# Reading Mutations at the Surface of a START Domain-Containing Protein

The target is a START domain-containing protein from Aeromonas; the sequence may be one domain of it.

Target sequence: MLMEPQHKHKRSELSVMTRYAALVMALISFASWAGTWQLRQGDEGVMLWTQPHPPTSFQALRLEMRVNADPGALITVLRNTARHEEWLPQSREVRVLARSGPDDDLVYTRLASPWPVQDRELITRSHLSRRIDCGLTLEVWAEPNALPLHAGLFRIQESAGRWEALPQRDGSTLVRLETYTNPGNNLPGWLVNPIAIKAAVGSFKAIRRLMEAEPRVAATPGLLGSDPRCSAT

Starting binder sequence: NSDELTAVAILTIAILESIDEDDEEKRKKFIAIIAILIRILQNMSDDDLDEDEREYRKKLLKFLMKLLEKLKKKSQ

The predicted pose of the binder on its target:
């Protein structure tokens, strides 16, 4: 009787608004990361910076370290799901859900917490690309709706990161991560942020050890090896 | 020390995520745990902490004291 074609109108408007929202969200995220990074005390060659990430009280983190390994070793370590606990000791399950070509993964990660803290779960998409300097970039972002929720777990809604592996003249690699994760809005940032910093620095030191254990001809996924500008490196 | 401070902070997160102010059994358990955490923070030596960690301990201690008072009020 009063079934107007309103959902045609709303679907069309929602689709356009969704595309604009995604672009605006990306621009807002870049603007937040383009703000002033504050250097914090480093540890064992791991440099750390923090940046406010409004509207939440959780901080964005930037970490850097120099690693005596090839750039591809970073990707080998990050994608080795069999050894995920060695650099992310809270992880209990890491499972590749899908691969969209050789450069994109969709990954499920479950992070154990001490009882009675709710375990976290995180679903992330990643995209691997080659930099103009022939280094590597791995962009990672949450896709929280890719699976149904699991009872008793907290699904991380907001997480993004960008890994970079930058070849250096001396044959080492500069590893960089810029990342933000909202662990849950019921937690104050002042409580969580120092814990997140310690965990990130610990992970970076572990990643350095794992990368340096890789052979110098470590299998980069081979997914980016077809760029003739970079085959000589 | 710094590891004890981190452990207290993680346990504080655990309490915040599990707390149900209307569940008297949980409230009683958390009152006891919070009292222990406050004691640990009060007895922690400044010599083992840098300036940022000393500020973090102070803030965490103040927070736990307020939380303890709130939970005791609800218990009667």
């Amino acid at each position: 009787m009063l079934m107007e074609p309103q959902h045609k109108h709303k679907r069309s408007e929602l689709s356009v608004m969704t595309r604009y929202a995604a672009l605006v969200m990306a621009l807002i995220s870049f603007a937040s990361w383009a703000g002033t990074w504050q250097l914090r005390q480093g540890d064992e060659g791991v440099m750390l910076w923090t940046q406010p990430h409004p509207p939440t009280s959780f901080q964005a983190l930037r970490l850097e370290m120099r690693v005596n390994a090839d750039p591809g070793a970073l990707i080998t370590v990050l994608r080795n799901t069999a050894r995920h606990e060695e650099w992310l000791p809270q992880s209990r399950e890491v499972r590749v859900l899908a691969r969209s070509g050789p450069d994109d993964d969709l990954v499920y990660t479950r992070l154990a917490s001490p009882w009675p803290v709710q375990d976290r779960e995180l679903i992330t998409r990643s995209h691997l690309s080659r930099r103009i300097d022939c280094g590597l970039t791995l962009e990672v972002w949450a896709e929280p709706n890719a699976l149904p929720l699991h009872a008793g777990l907290f699904r991380i809604q907001e997480s993004a990161g960008r890994w970079e592996a930058l070849p250096q003249r001396d044959g080492s690699t500069l590893v960089r991560l810029e990342t933000y994760t909202n662990p849950g809005n019921n937690l104050p940032g002042w409580l969580v942020n120092p814990i997140a910093i310690k965990a990130a620095v610990g992970s970076f030191k572990a990643i350095r050890r794992l990368m340096e254990a890789e052979p110098r001809v470590a299998a980069t996924p081979g997914l980016l090896g077809s760029d003739p500008r970079c085959s000589a490196t | 020390n710094s590891d004890e401070l981190t452990a207290v902070a993680i346990l504080t997160i655990a309490i915040l995520e599990s707390i149900d102010e209307d569940d008297e059994e949980k409230r009683k358990k958390f009152i006891a745990i919070i009292a222990i955490l406050i004691r640990i923070l009060q007895n922690m030596s400044d010599d083992d902490l840098d300036e940022d960690e000393r500020e973090y301990r102070k803030k965490l201690l103040k927070f736990l004291m307020k939380l303890l008072e709130k939970l005791k009020k609800k218990s009667q």

Every structure here is a computed model, and the direction of each change in binding is likewise a computational prediction that no measurement has confirmed.

1. Is T12L + A14L predicted to be better than the starting design, worse, or a tie? Both positions are on the binder's helix 1, where T12 rests on the target's L191 and A14 on its P116 and V117. Worse, by prediction, so the starting design remains the working design. L12 still meets L191, while L14 keeps V117 but loses P116. The extra bulk brings no new contact at either position, and the contacts don't show which mutation does the harm.

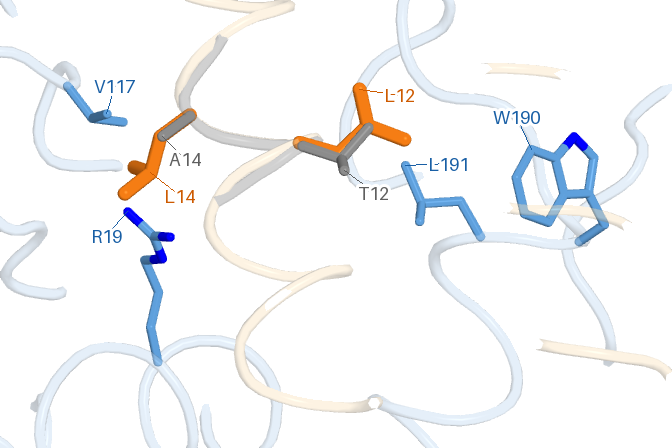
Close-up of T12L and A14L, with the old side chains in gray, the new ones in orange and the target's residues, including V117 and L191, in blue. These views use one predicted model apiece and draw its polar contacts as dashes; the text follows the consensus of the predictions, so the two can differ.

2. Does A14K + L16E improve binding to the target over the working design? Here A14 touches P116 and V117, and L16, one turn or so away on helix 1, covers the target's L187. No: predicted binding is about on a par, and the working design stays as it was. K14 gives up P116 but gains a hydrogen bond to the target's Q90, and E16 still lies against L187. The whole pose shifts too, with S2 losing its hydrogen bond to K198 and E17 gaining one to N185. These gains and losses may roughly cancel.

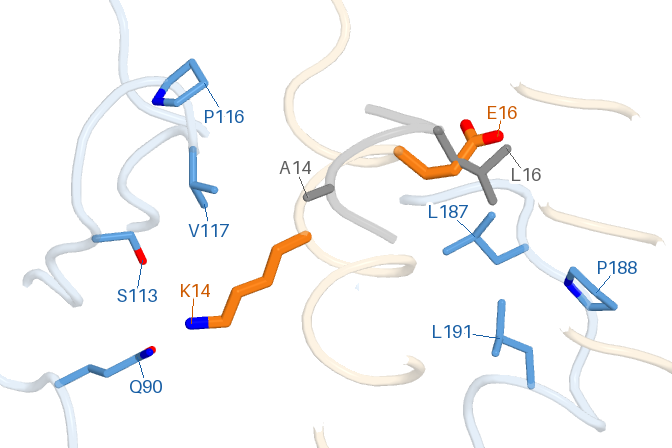
Close-up of A14K and L16E beside target residues Q90, V117 and L187.

3. What does Y56I + L60Y do to affinity for the target? Both residues sit on helix 3. Y56 lies against the target's W190, L191 and P194, and its side chain hydrogen-bonds to the backbone of L191; L60 rests on W190. The pair is predicted to lower affinity by a large margin, and neither mutation is kept. The model finds no placement reliable enough to read contacts from. One likely factor is that isoleucine's side chain cannot form the hydrogen bond that tyrosine makes, though the part played by L60Y remains unknown.

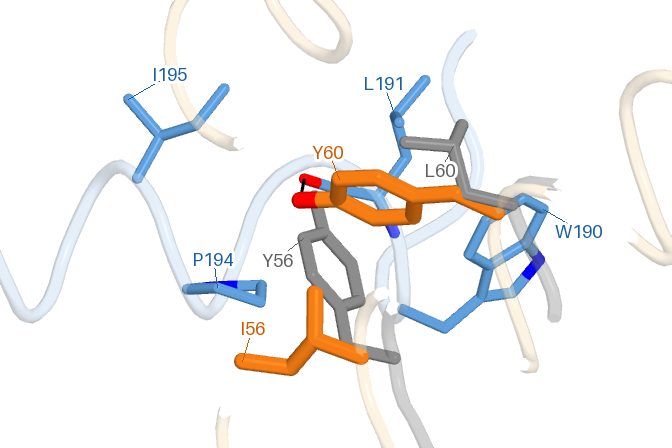
Close-up of Y56I and L60Y near target residues W190, L191 and P194.

4. Is E17D + F63T a tighter or a looser binder than the working design? E17, on helix 1, pairs its negative charge with the target's R120 and hydrogen-bonds through its side chain to the backbone of Q118. F63, on helix 3, covers W190. Looser, according to the prediction, and the working design is unchanged. D17 keeps the salt bridge to R120 and picks up N186 and V117, but loses the bond to Q118. T63 still touches W190, though it is smaller than phenylalanine and not aromatic, which may weaken that contact. The two effects can't be separated here.

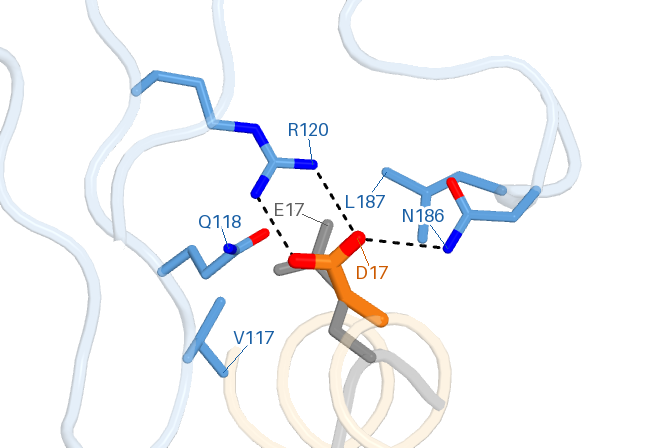
Close-up of E17D near target residues Q118, R120 and N186.

5. Better, worse or a tie: how does K29R + L60I compare with the working design? K29, on helix 2, has no steady contact with the target, while L60 on helix 3 sits on W190. Better, the prediction says, and both mutations carry forward into a new working design. R29 still has no steady contact in this model. I60 keeps W190 and adds L191, so a wider greasy contact may explain the gain, although a contribution from K29R can't be excluded.

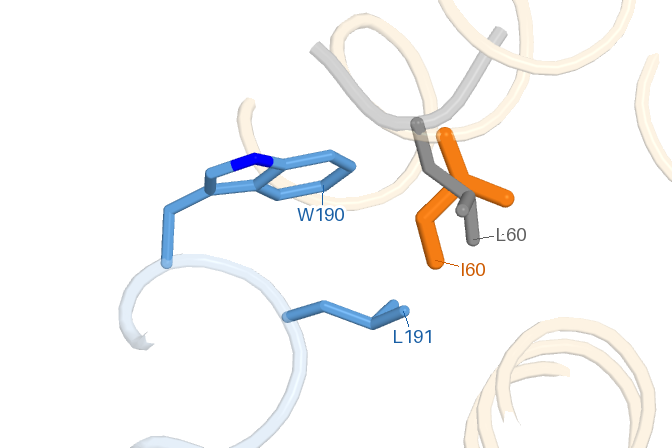
Close-up of L60I beside target residues W190 and L191.

6. With I10F + E17L, does binding to the target improve on the working design? Both are on helix 1: I10 rests on P114, and E17 forms a salt bridge with R120 while also touching L187. No, binding is predicted to decline, and the working design stands. F10 keeps P114 and adds I195, and L17 lies on V117 and L187. What disappears is the salt bridge, since leucine has no charge to offer R120. That loss is a plausible cause, though I10F was changed at the same time.

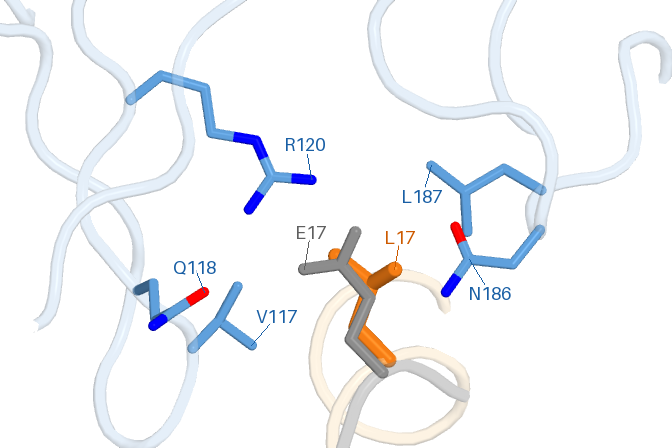
Close-up of E17L near target residues V117, R120 and L187.

7. What happens to affinity for the target with D3W + D50K? D3, at the start of helix 1, forms a salt bridge with the target's K198. D50 is in a loop and only grazes Q41. Affinity is predicted to fall, and neither mutation is adopted. W3 finds no steady partner, and nearby S2 and T6 lose contacts with K198 as well; K50 grazes Q41 just as D50 did. Swapping a negative charge for a neutral ring next to a lysine probably accounts for much of this.

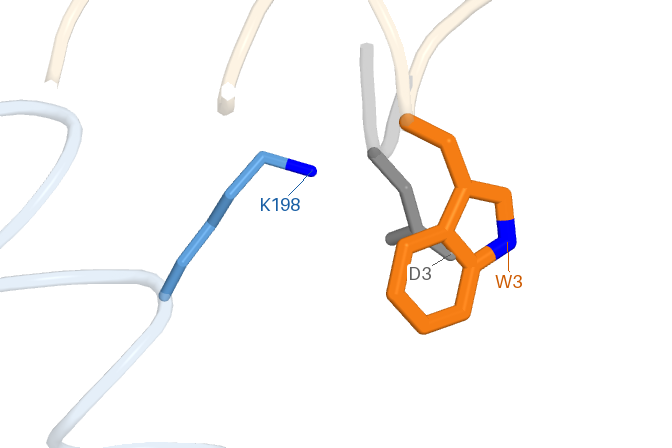
Close-up of D3W near target residue K198.

8. Would I13F + E17D make a tighter or a looser binder than the working design? I13 sits on the target's L187 and L191, and E17 holds R120 and touches L187. Looser, as modelled, so the working design is retained. F13 keeps L187 and reaches V192 and R120, but leaves L191. D17 keeps its salt bridge and trades L187 for V117. The larger phenylalanine may fit this greasy patch less well than isoleucine, but the contacts don't settle which mutation matters more.

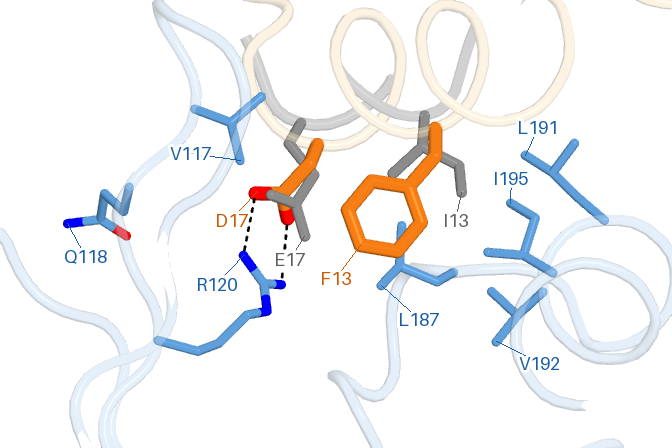
Close-up of I13F and E17D among target residues R120, L187 and L191.

9. Is N1M + A14G better, worse or a tie against the working design? N1, in the loop before helix 1, has no steady contact, and A14 merely brushes P116 and V117. Better, in the prediction, and both mutations join the working design. M1 now lies against P194 and K198, and its backbone hydrogen-bonds to K198. S2 and T6 lose their hydrogen bonds to that lysine, so the contact moves as much as it grows. G14 brushes the same two residues as before. The greasy methionine side chain against P194 is a reasonable explanation, but A14G may also contribute.

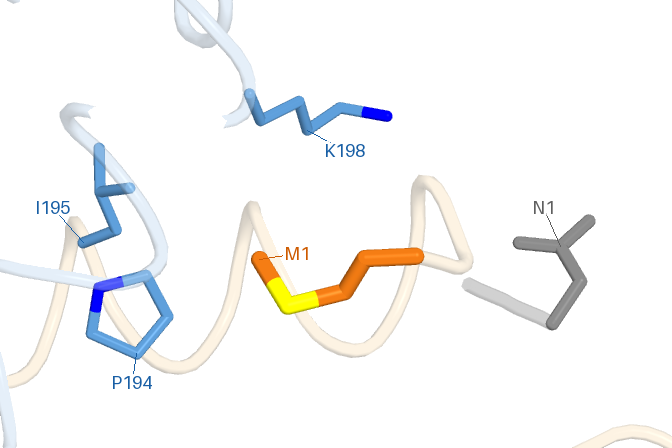
Close-up of N1M near target residues P194 and K198.

10. Has binding to the target improved in A9P + F63N? A9, on helix 1, rests on I195, and F63, on helix 3, covers W190. No, the predicted decline is large, and the working design keeps both original residues. The model gives no trustworthy placement, so there are no new contacts to read. Proline fits poorly inside a helix because it cannot make the usual backbone hydrogen bond there, which is a likely reason; F63N may add to the damage.

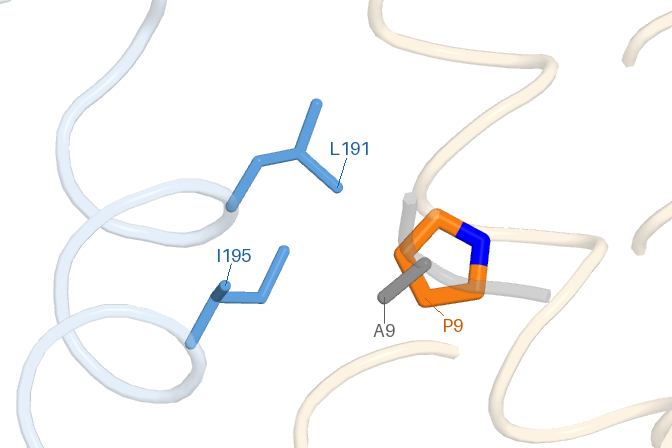
Close-up of A9P near target residues L191 and I195.

11. What does L11E + F63Q do to affinity for the target? L11, on helix 1, only skims W115 and P116, while F63 lies on W190. It leaves predicted affinity about unchanged, and the working design is not replaced. E11 skims the same two residues, and Q63 still lies on W190. With L11 so loosely engaged in this model, a charged side chain there may cost little.

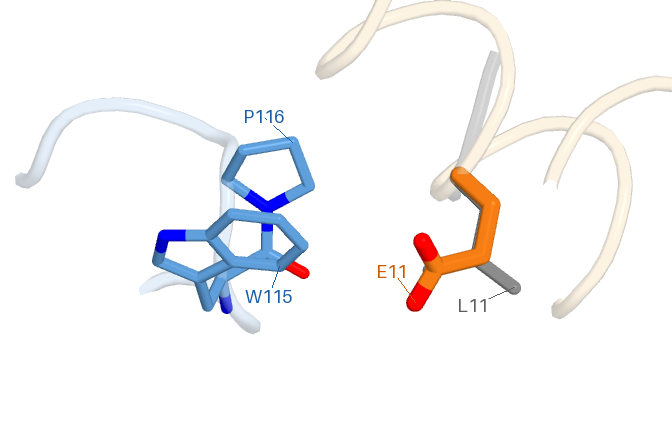
Close-up of L11E near target residues W115 and P116.

12. Is D3E + I10P a tighter or a looser binder than the working design? D3 forms the salt bridge with K198, and I10 rests on I195. Far looser, by prediction, so neither mutation is carried on. E3 has no steady contact, M1 loses its backbone hydrogen bond to K198, and P10 still touches I195. Proline within helix 1 is the likelier culprit, since it disturbs the helix that carries so many of the contacts, but this design alone can't prove it.

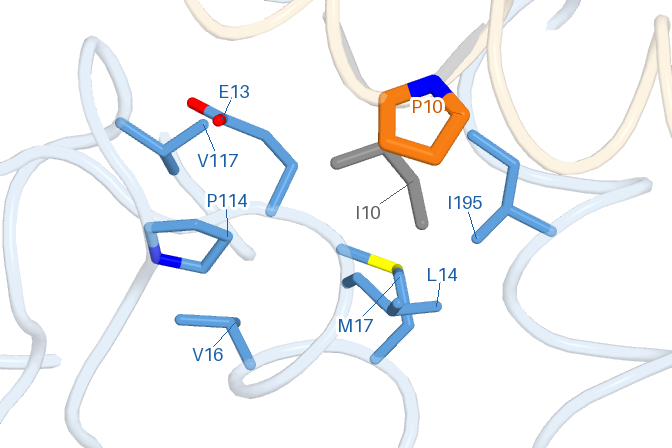
Close-up of I10P near target residues P114 and I195.

13. How does F30L + I33L rank against the working design: better, worse or a tie? Both are on helix 2, where F30 has no steady contact and I33 just grazes W115. Better, it is predicted, and both leucines enter the working design. L30 now rests on W115 and P116, and L33 on P116. Around them, L11 meets P114, L16 meets L187 and K26 meets W115, while I13 lets go of V192. The fuller greasy contact with W115 and P116 probably helps, with credit shared between the two mutations.

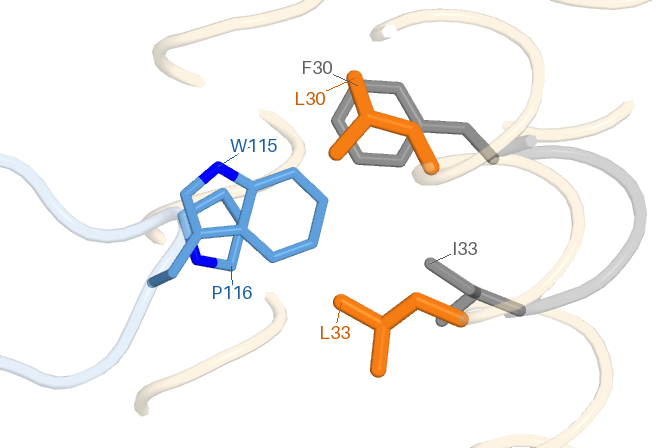
Close-up of F30L and I33L beside target residues W115 and P116.

14. Does D3E + R29K improve binding to the target? D3 still pairs with K198, and R29 now lies against W115. No, predicted binding is about the same, and the working design stays put. E3 keeps the salt bridge and K29 keeps W115. Each swap preserves its charge, which fits the lack of change.

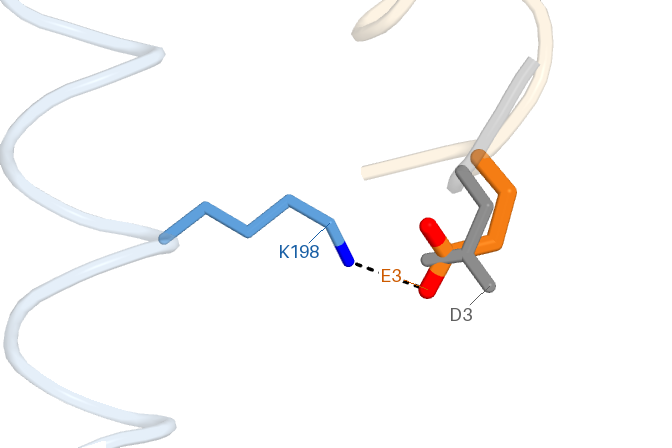
Close-up of D3E near target residue K198.

15. What is the effect of D3N + I13R on affinity for the target? D3 holds K198 by charge, and I13 rests on L187 and L191. Affinity is predicted to drop, and the working design is kept. N3 makes a hydrogen bond to K198 but no salt bridge. R13 touches L187 and V192, yet its positive charge sits close to the target's R120, also positive. Repulsion between them is a likely cost, and the weaker link at position 3 may add to it.

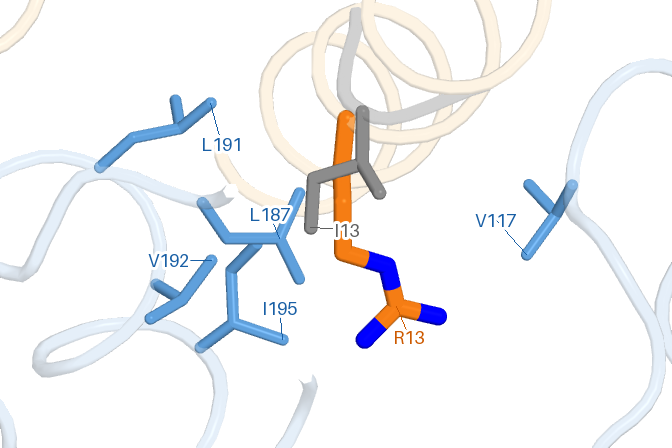
Close-up of I13R near target residues L187, L191 and V192.

16. Tighter or looser: which is A9F + S18W, relative to the working design? A9 rests on I195, and S18, further along helix 1, brushes P116. Much looser, on the prediction, and the working design remains in place. Oddly, the contacts at both positions grow: F9 reaches W190, L191 and I195, and W18 lies on P116 and hydrogen-bonds to its backbone. Elsewhere, Y56 loses W190, L11 loses P114 and K26 loses W115. Large side chains may be crowding out established contacts, but the contacts don't fully explain so large a drop.

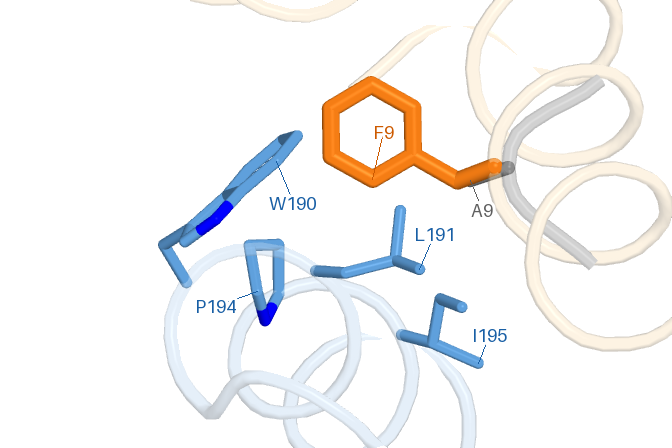
Close-up of A9F near target residues W190, L191 and I195.

The best design overall is the one that emerges from paragraph 13, combining N1M, A14G, K29R, F30L, I33L and L60I. It is predicted to bind far better than the starting design.

Final binder sequence: MSDELTAVAILTIGILESIDEDDEEKRKRLIALIAILIRILQNMSDDDLDEDEREYRKKILKFLMKLLEKLKKKSQ

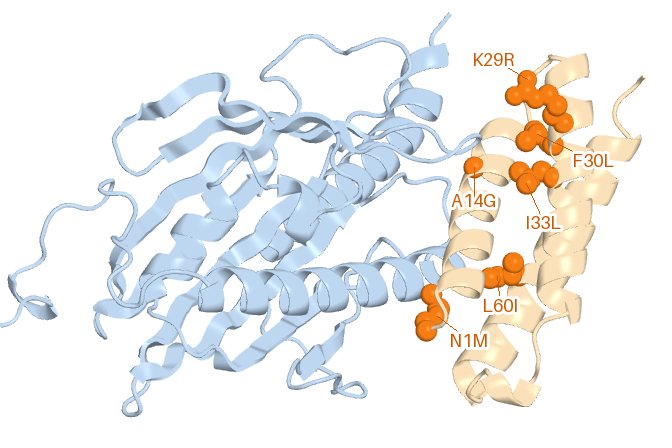
The whole final complex, with the target in pale blue, the binder in pale orange and the side chains that differ from the start as orange spheres.

What does this target want from a binder? The predictions favor a greasy surface with a few well-placed charges. On helix 1, position 3 wants a negative charge for the target's K198: aspartate and glutamate both serve, while the designs with tryptophan or asparagine there fare worse, each alongside another mutation. Position 17 favors glutamate, facing R120 and Q118; aspartate and leucine appear only in weaker designs, again never alone. Position 13 favors isoleucine against L187 and L191, and a positive charge there looks risky beside R120. Position 9 favors small alanine, and proline is best kept out of the middle of this helix.

On helix 3, Y56 is worth keeping for W190, L191 and P194, and isoleucine at 60 suits W190 and L191. Phenylalanine at 63 covers W190, and glutamine seems tolerated. On helix 2, leucines at 30 and 33 suit W115 and P116, with a positively charged residue at 29 beside them. In the loop before helix 1, methionine at position 1 reaches P194 and K198. Positions 11 and 16 look more forgiving, since glutamate at either came with little predicted change, although both were tried before the helix 2 leucines arrived. Position 14 accepts glycine and perhaps lysine, while leucine there came with a loss. Finally, more contacts do not guarantee a better prediction: a large side chain that gains neighbors can still come with losses elsewhere.